Target, bacterial translation initiation factor IF-1: MAKQDVIEVEAIIVEALPNAMFKARLLENDVVILAHVSGKIRMNYIRILPGDRVTLELSPYDLTRGRITFRHK
Starting binder, a nanobody: QVQLQESGGGLVQAGGSLRLSCAASGTLSSFPVFGWYRQAPGKERELVAGIYNNGGTIYADSVKSRFTISRDNAKNTVYLQMNSLKPEDTAVYYCAAQLKVDTGLSYWGQGTQVTVSS

This is the structural model for those sequences.
């Protein structure tokens, strides 16, 4: 079940980090946050690379962190 | 060391407006992000709006276009302008702040009640 109170944002991946972490720049406001892949992304072997456009779920408890739930194109 | 104090809540009729303020003390002028949250009775606290130190903003879909978050760093104050209020907006509203990237929202105000009557 999707979280009912989660804000989704669109971002571009700007840097890959260890342990499937990424720096992602939000399209709406150019803020760079720390993003990690969702279990669904891992289970489907979706590779995330710098330059990719992704959908992030922002953490309700840390607005500088998000979870990658979808890779566009 | 950091204290947040909300004000501006109250009772307002549906369709009305309120402006909430969050005054910050201590070292808050350098906070990378502030958030407004709300909690209705029996519900979980939810993010309403956030503002980053570069001025970038985010909003929950339920309040988009009706609410505006802003900050005045000279006054160390964050605002939430709430327009076109609905009974569903009734909640205790909390201001929250985060001192550093990736540290979590560590500072919370005491809350201010907003009640929207039909």
């Amino acid at each position: 079940m999707a979280k009912q109170d989660v804000i989704e944002v669109e971002a571009i991946i700007v840097e890959a980090l260890p342990n499937a972490m990424f720096k992602a720049r939000l399209l709406e406001n150019d803020v760079v946050i720390l993003a990690h892949v969702s279990g669904k992304i891992r289970m489907n072997y979706i590779r995330i690379l710098p330059g990719d456009r992704v959908t992030l779920e922002l953490s309700p408890y840390d607005l500088t962190r998000g979870r990658i739930t979808f890779r566009h194109k | 060391q950091v204290q947040l104090q909300e004000s501006g809540g109250g009772l307002v009729q549906a369709g009305g407006s309120l402006r909430l303020s969050c005054a910050a003390s201590g070292t808050l002028s350098s906070f990378p992000v502030f958030g407004w949250y709300r909690q209705a009775p029996g519900k979980e606290r939810e993010l309403v709006a956030g503002i980053y130190n570069n001025g970038g903003t985010i909003y929950a879909d339920s309040v988009k276009s009706r609410f505006t978050i802003s900050r005045d760093n000279a006054k160390n104050t964050v605002y939430l302008q709430m327009n076109s209020l609905k009974p569903e907006d009734t909640a205790v509203y909390y201001c929250a702040a985060q001192l550093k990237v990736d540290t979590g929202l560590s500072y919370w105000g005491q809350g201010t009640q907003v009640t929207v009557s039909s």

IF-1 is a small bacterial protein that binds the small ribosomal subunit as translation begins. Every structure and outcome described here was computed by a structure prediction model; none was measured. Residues are numbered sequentially along each chain shown, which may differ from standard antibody numbering.

The site on the target combines strand residues (I7, V9, V31, I33, L34, L58, R65) with two loop stretches, E28-N29 and P60-T64. It offers apolar side chains, exposed backbone and a few charges. In the starting model, binder CDR1 residue V33 packed on target L63. In CDR2, Y52 packed on V31 and L63, the N54 side chain hydrogen-bonded to the backbone of N29, and I58 packed on target L58. In CDR3, Q98 bonded to D62, T64 and the backbone of L63, D102 formed a salt bridge with R65, and L105 packed on Y61. The starting design was the first incumbent.

**Round 1: N54Q/S106I**

With N54Q in CDR2 and S106I in CDR3, predicted binding was unchanged, and the incumbent stayed. The N54 side chain had bonded to the backbone of N29; Q54 held no steady contact. S106 had touched nothing consistently, whereas I106 packed on Y61. The new apolar contact may have offset the lost hydrogen bond, though the pair cannot be separated.

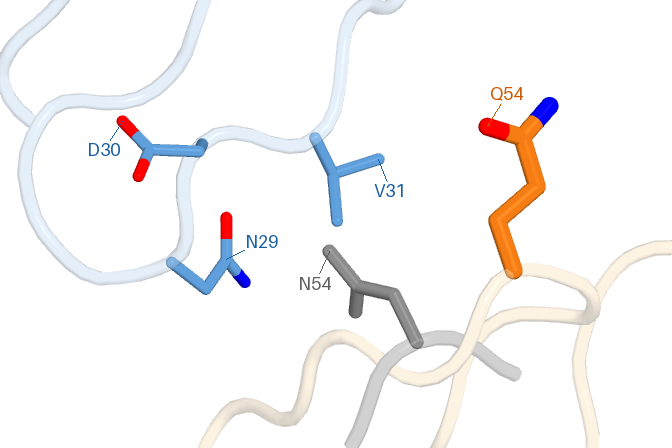
N54Q beside target residues N29, D30 and V31, with the old side chain gray, the new one orange and the target blue. Only one of the repeated predictions is pictured each time, with dashes for its possible hydrogen bonds; the text counts only contacts that most of the models share.

**Round 2: G56A/Y59F**

These two CDR2 substitutions came out behind in the prediction, so neither was kept. G56 had lain lightly against N29, and Y59 against I7. The model found no reliable placement for the variant. Both changes are small, a methyl gained and a hydroxyl lost, and such slight contacts do not explain the result.

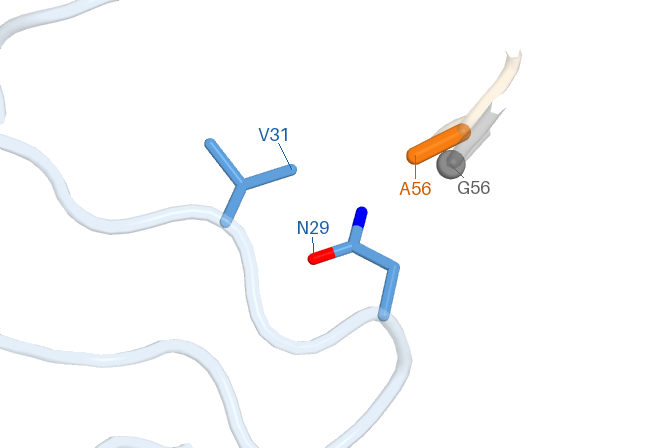
G56A, with target residues N29 and V31.

**Round 3: G56H/Q98N**

Joining G56H in CDR2 to Q98N in CDR3 was predicted to impair binding severely, and the incumbent stood. Q98 had been a hub: its side chain bonded to D62, T64 and the backbone of L63. Asparagine keeps the amide but is shorter, so it may not have reached all of these partners. The bulkier H56 may equally be to blame; no dependable pose remained to decide between them.

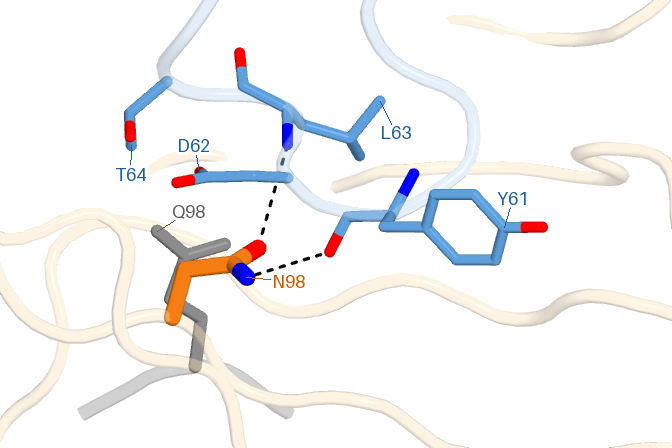
Q98N, with target residues Y61, D62, L63 and T64.

**Round 4: K100R/V101A**

This CDR3 pair left predicted binding about level, and the incumbent was retained. Position 100 made no steady contact as lysine or as arginine, which carries the same charge. V101 had packed on T64, while the smaller A101 only grazed it. D102 also lost its salt bridge with R65, but moved out of range of the like-charged D62. Those two changes may have roughly cancelled.

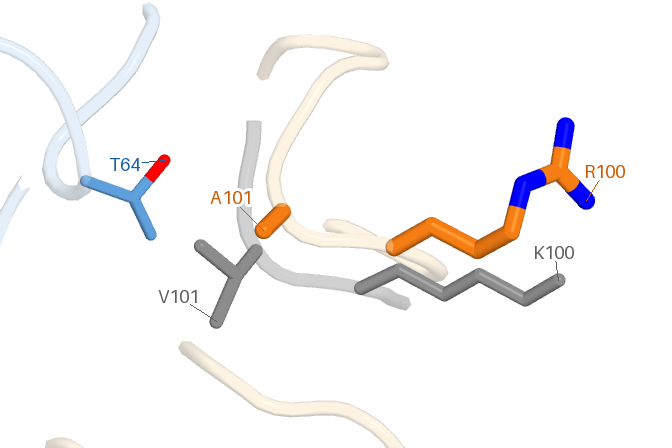
V101A and K100R, with target residue T64.

**Round 5: N54T/D102R**

Substituting N54T in CDR2 and D102R in CDR3 gave reduced predicted binding, and both were dropped. T54 lost the side-chain bond to the backbone of N29 and merely skimmed V31. D102 had paired with R65, and its backbone had bonded to T64; R102 held neither contact. Placing a positive charge where a negative one had faced R65 probably hurt, although N54T may have contributed.

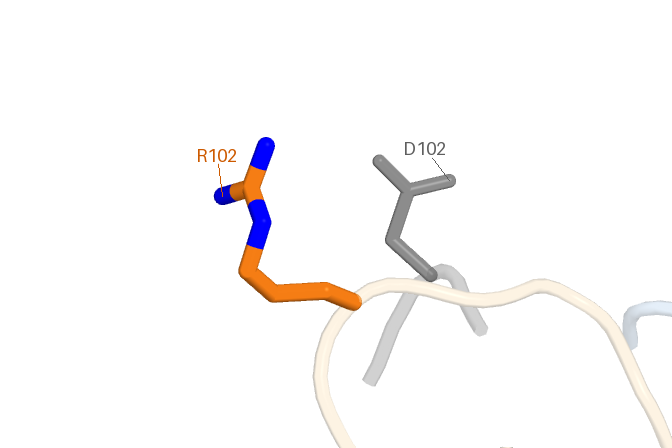
D102R, with the old binder laid onto the new pose; no target residue is close enough to be drawn.

**Round 6: Y52W/N54Q**

Two CDR2 substitutions, Y52W and N54Q, together improved predicted binding, and both were carried forward in a new incumbent. Y52 had packed on V31 and L63; W52 kept those contacts and its side-chain bond to the backbone of L63, and added L26. Q54 now packed on V31 and bonded to the backbone of V32 instead of N29. Tryptophan's larger aromatic surface plausibly suited this apolar patch, but neither substitution was tested alone.

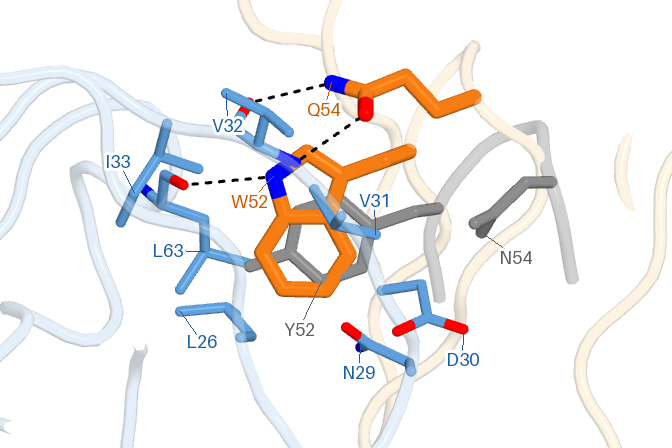
Y52W and N54Q, with target residues L26, N29, D30, V31, V32, I33 and L63.

**Round 7: G50R/I58K**

Introducing two positive charges in CDR2, G50R and I58K, was far inferior by the score, and the incumbent was unchanged. G50 had sat close to L63, and I58 close to I7 and V9, all apolar target residues. Large charged side chains are likely unwelcome there. The model gave no trustworthy pose, so the damage cannot be divided between them.

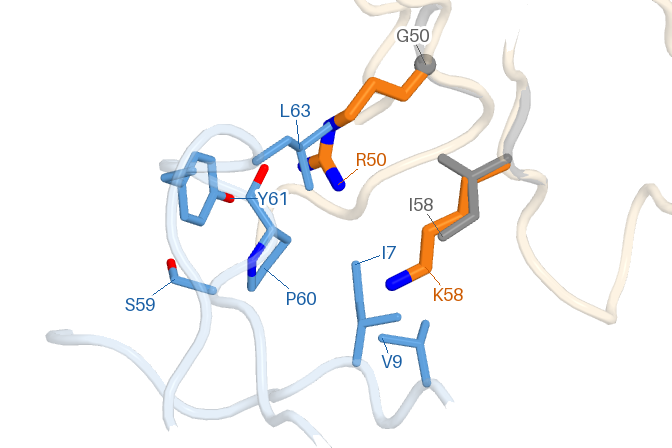
G50R and I58K, with the variant laid onto the earlier design's pose, near target residues I7, V9, S59, P60, Y61 and L63.

**Round 8: W52Y/S106G**

Returning W52 to tyrosine, with S106G in CDR3, left the variant far behind in the prediction, and W52 and S106 stayed. Y52 still packed on V31 and L63 and bonded to the backbone of L63, but L26 was lost. Q54 also lost V31 and the backbone of V32. The smaller aromatic ring may have held this patch less well; S106G, which ended a slight contact with Y61, remains a possible contributor.

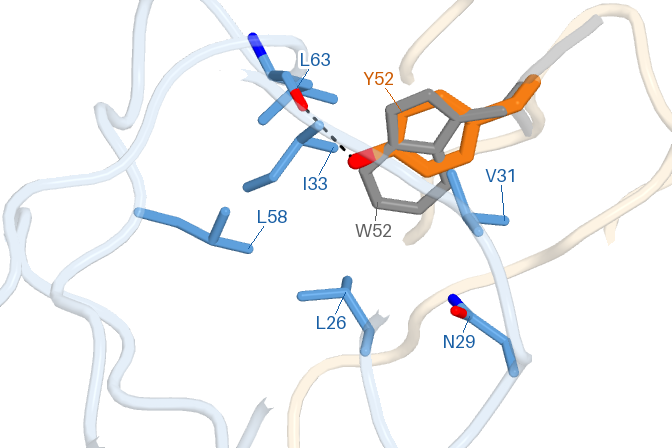
W52Y, with target residues L26, N29, V31, I33, L58 and L63.

**Round 9: W52Y/Q54N/V101A**

Reverting both CDR2 positions and adding V101A in CDR3 was predicted to impair binding, so the incumbent held. Y52 again lost L26. N54 came near N29, D30 and V31 without a steady bond, whereas Q54 had packed on V31 and bonded to the backbone of V32. A101 gave up most of V101's contact with L34 and T64. Less side-chain surface at all three positions is a reasonable explanation, with no single culprit.

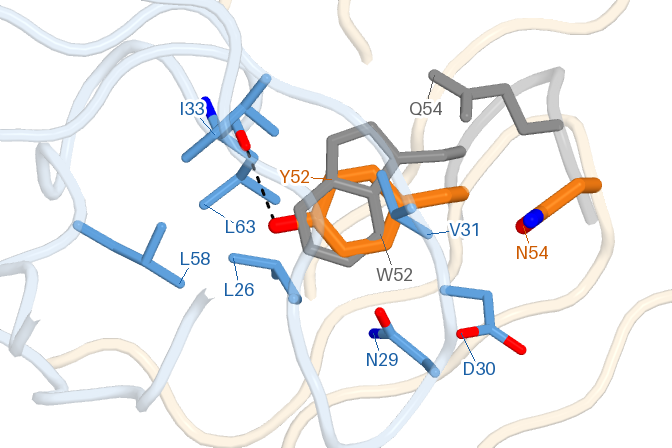
W52Y and Q54N, with target residues L26, N29, D30, V31, I33, L58 and L63.

**Round 10: L28I/P32F/S106I**

Two CDR1 substitutions, L28I and P32F, joined S106I in CDR3, and the variant came out ahead in the prediction. All three entered the new incumbent. Position 28 had no steady target contact before or after. P32 had packed on T64; F32 reached I33 as well. I106 packed on Y61, where S106 had only brushed it. Added apolar surface at 32 and 106 probably helped, in unknown shares.

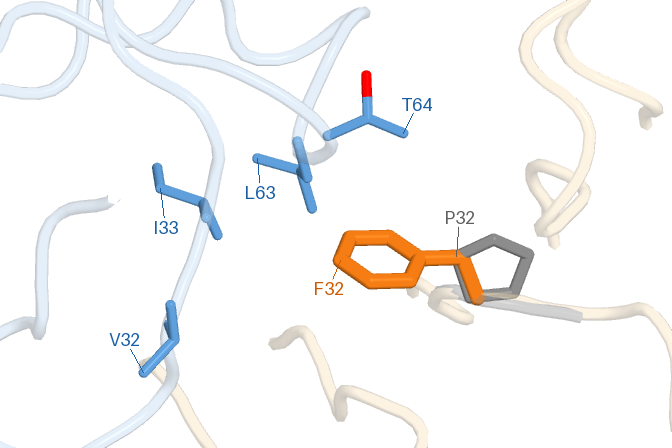
P32F, with target residues V32, I33, L63 and T64.

**Round 11: V33A/T57Q/I106L**

This trio, spread over CDR1, CDR2 and CDR3, was predicted to bind far less well, and none was adopted. Yet A33 still packed on L63, the backbone of Q57 still bonded to N29, and L106 still packed on Y61. Framework residue E46 did come near the like-charged D5, but W52 gained L58 of the target. The contacts do not account for so large a drop.

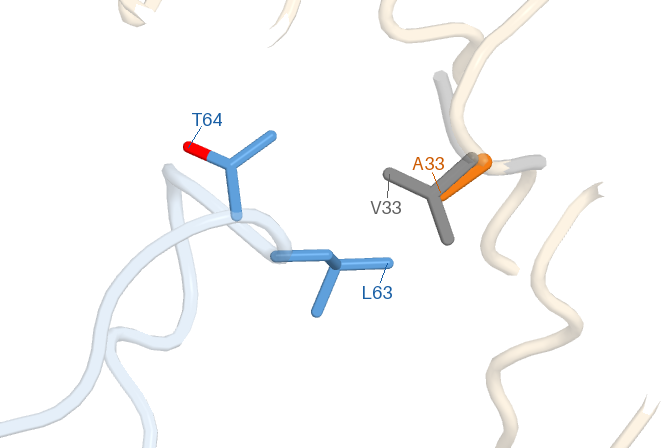
V33A, with target residues L63 and T64.

**Round 12: F32Q/G56A/Q98V**

Substitutions in all three CDRs again gave greatly reduced predicted binding, and the incumbent stayed. F32 had packed on I33 and T64. Q98 had bonded to D62 and the backbone of L63, and G56 had lain near N29 and V31. The variant had no credible pose. Polarity was placed where F32 met apolar I33, and removed where Q98 made hydrogen bonds; either mismatch could have contributed, as could G56A.

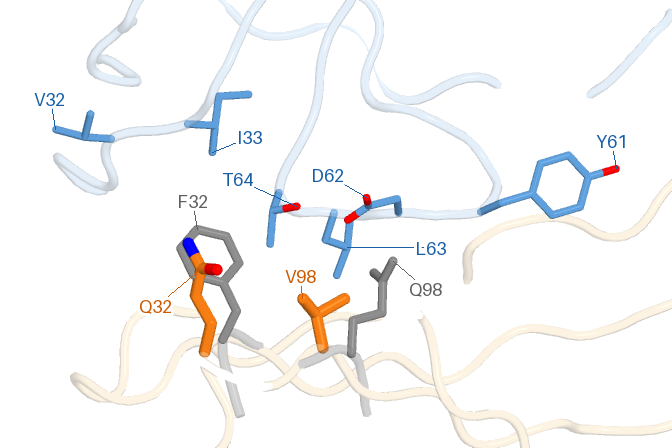
Q98V and F32Q, with target residues V32, I33, Y61, D62, L63 and T64.

**Round 13: I58L/K100L/V101D**

One CDR2 and two CDR3 substitutions improved predicted binding, and all three were carried forward. Binder L58 packed on I7, which I58 had only approached. L100 came lightly against L34 and T64, where K100 had no steady contact. The backbone of D101 bonded to R65, while the neighboring D102 lost its salt bridge with that residue. Better apolar contact at 58 may have helped, but the three were not separated.

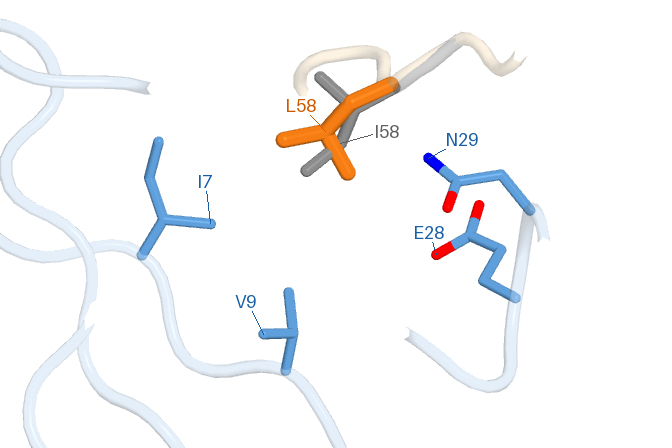
I58L, with target residues I7, V9, E28 and N29.

**Round 14: W52L/Q54L/L100R**

Leucine at both 52 and 54, with L100R in CDR3, was far inferior by the score, and the incumbent remained. W52 had packed on V31 and L63 and bonded to the backbone of L63; Q54 had packed on V31 and V32 and bonded to the backbone of V32. Leucine side chains cannot make either hydrogen bond, a likely cost. No convincing pose emerged, and L100R confuses the comparison.

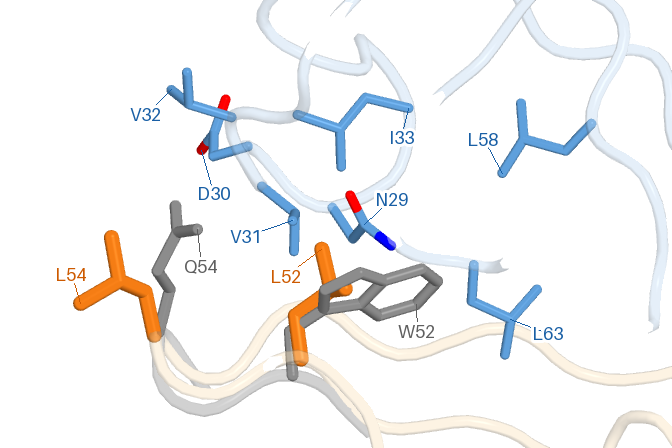
W52L and Q54L, with the variant laid onto the earlier design's pose, near target residues N29, D30, V31, V32, I33, L58 and L63.

**Round 15: W52I/Q54I**

Isoleucine at the same two CDR2 positions also brought a large predicted loss, and W52 and Q54 were kept. This time CDR3 was untouched, so the loss belonged to the pair. Isoleucine, too, lacks side-chain hydrogen-bonding groups, which again fits the loss of bonds to the backbones of L63 and V32. The model could not place the variant securely.

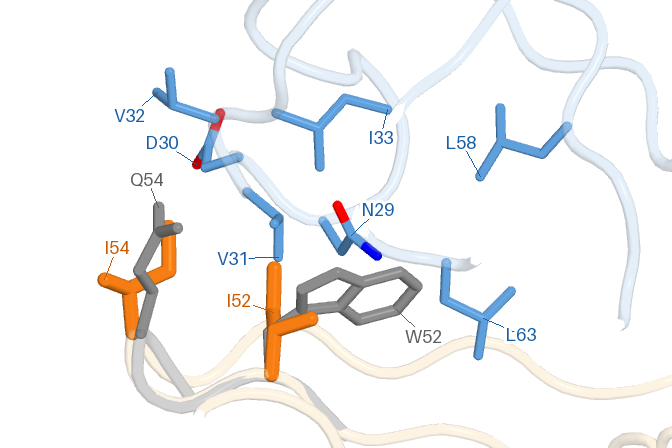
W52I and Q54I, with the variant laid onto the earlier design's pose, near target residues N29, D30, V31, V32, I33, L58 and L63.

**Round 16: F32M/G56R/I106R**

Changing one residue in each CDR sharply reduced predicted binding, and the incumbent was unchanged. F32 had packed on I33 and T64, I106 on Y61, and G56 had rested near N29 and V31. Replacing apolar I106 with a charged side chain is a plausible fault, but F32M and G56R were also present and no firm pose was available.

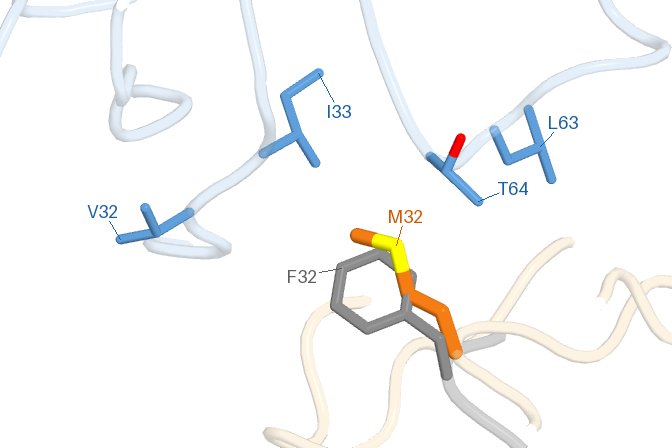
F32M, with the variant laid onto the earlier design's pose, near target residues V32, I33, L63 and T64.

**Round 17: F32L/W52Y/L100T**

This combination was predicted to impair binding greatly, so F32, W52 and L100 stayed. L32 kept T64 but lost I33. Y52 retained the contacts of W52, yet Q54 lost V32, binder L58 lost I7, and Q98 lost its bond to the backbone of L63. Less aromatic surface at 32 and 52 may have loosened the fit, though L100T also ended a light contact.

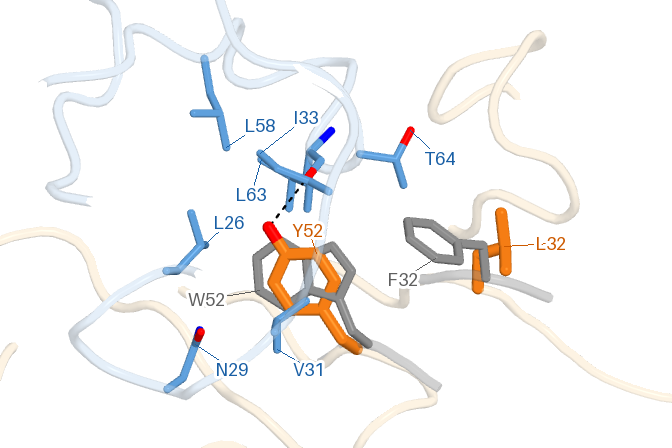
W52Y and F32L, with target residues L26, N29, V31, I33, L58, L63 and T64.

**The final design**

The best design was the round 13 incumbent, carrying L28I, P32F, Y52W, N54Q, I58L, K100L, V101D and S106I. Its predicted binding was far better than that of the start, and its modelled interface was confident.

Final binder: QVQLQESGGGLVQAGGSLRLSCAASGTISSFFVFGWYRQAPGKERELVAGIWNQGGTLYADSVKSRFTISRDNAKNTVYLQMNSLKPEDTAVYYCAAQLLDDTGLIYWGQGTQVTVSS

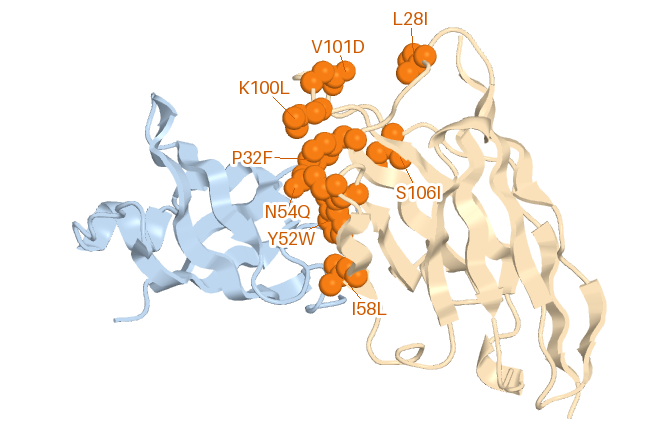
The whole final complex, with the target pale blue, the binder pale orange and the side chains that differ from the start as orange spheres.

**What this target wants from a binder**

The predictions favor a broad aromatic side chain at 52 that packs on V31 and L63 and also bonds to the backbone of L63. Tryptophan was preferred, and every variant returning to tyrosine fell behind, always with other changes. At 54, glutamine worked alongside W52, reaching the backbone of V32; aliphatic residues at both positions failed together.

Phenylalanine at 32 suits I33 and T64, and isoleucine at 106 suits Y61. Leucine at 58 suits I7, while lysine there appeared only in a failed pair. Q98 is best kept for its bonds to D62 and the backbone of L63: both replacements fell in failing combinations. G56 also looks worth keeping, since alanine, histidine and arginine all appeared in losing variants, never alone.

Near R65, aspartate at 101 was accepted, and arginine at 102 is better avoided. The salt bridge from D102 seems dispensable, since the final design lacks it. Above all, the predictions favor keeping charge away from the apolar patch and preserving side chains that pair apolar contact with hydrogen bonds to exposed backbone.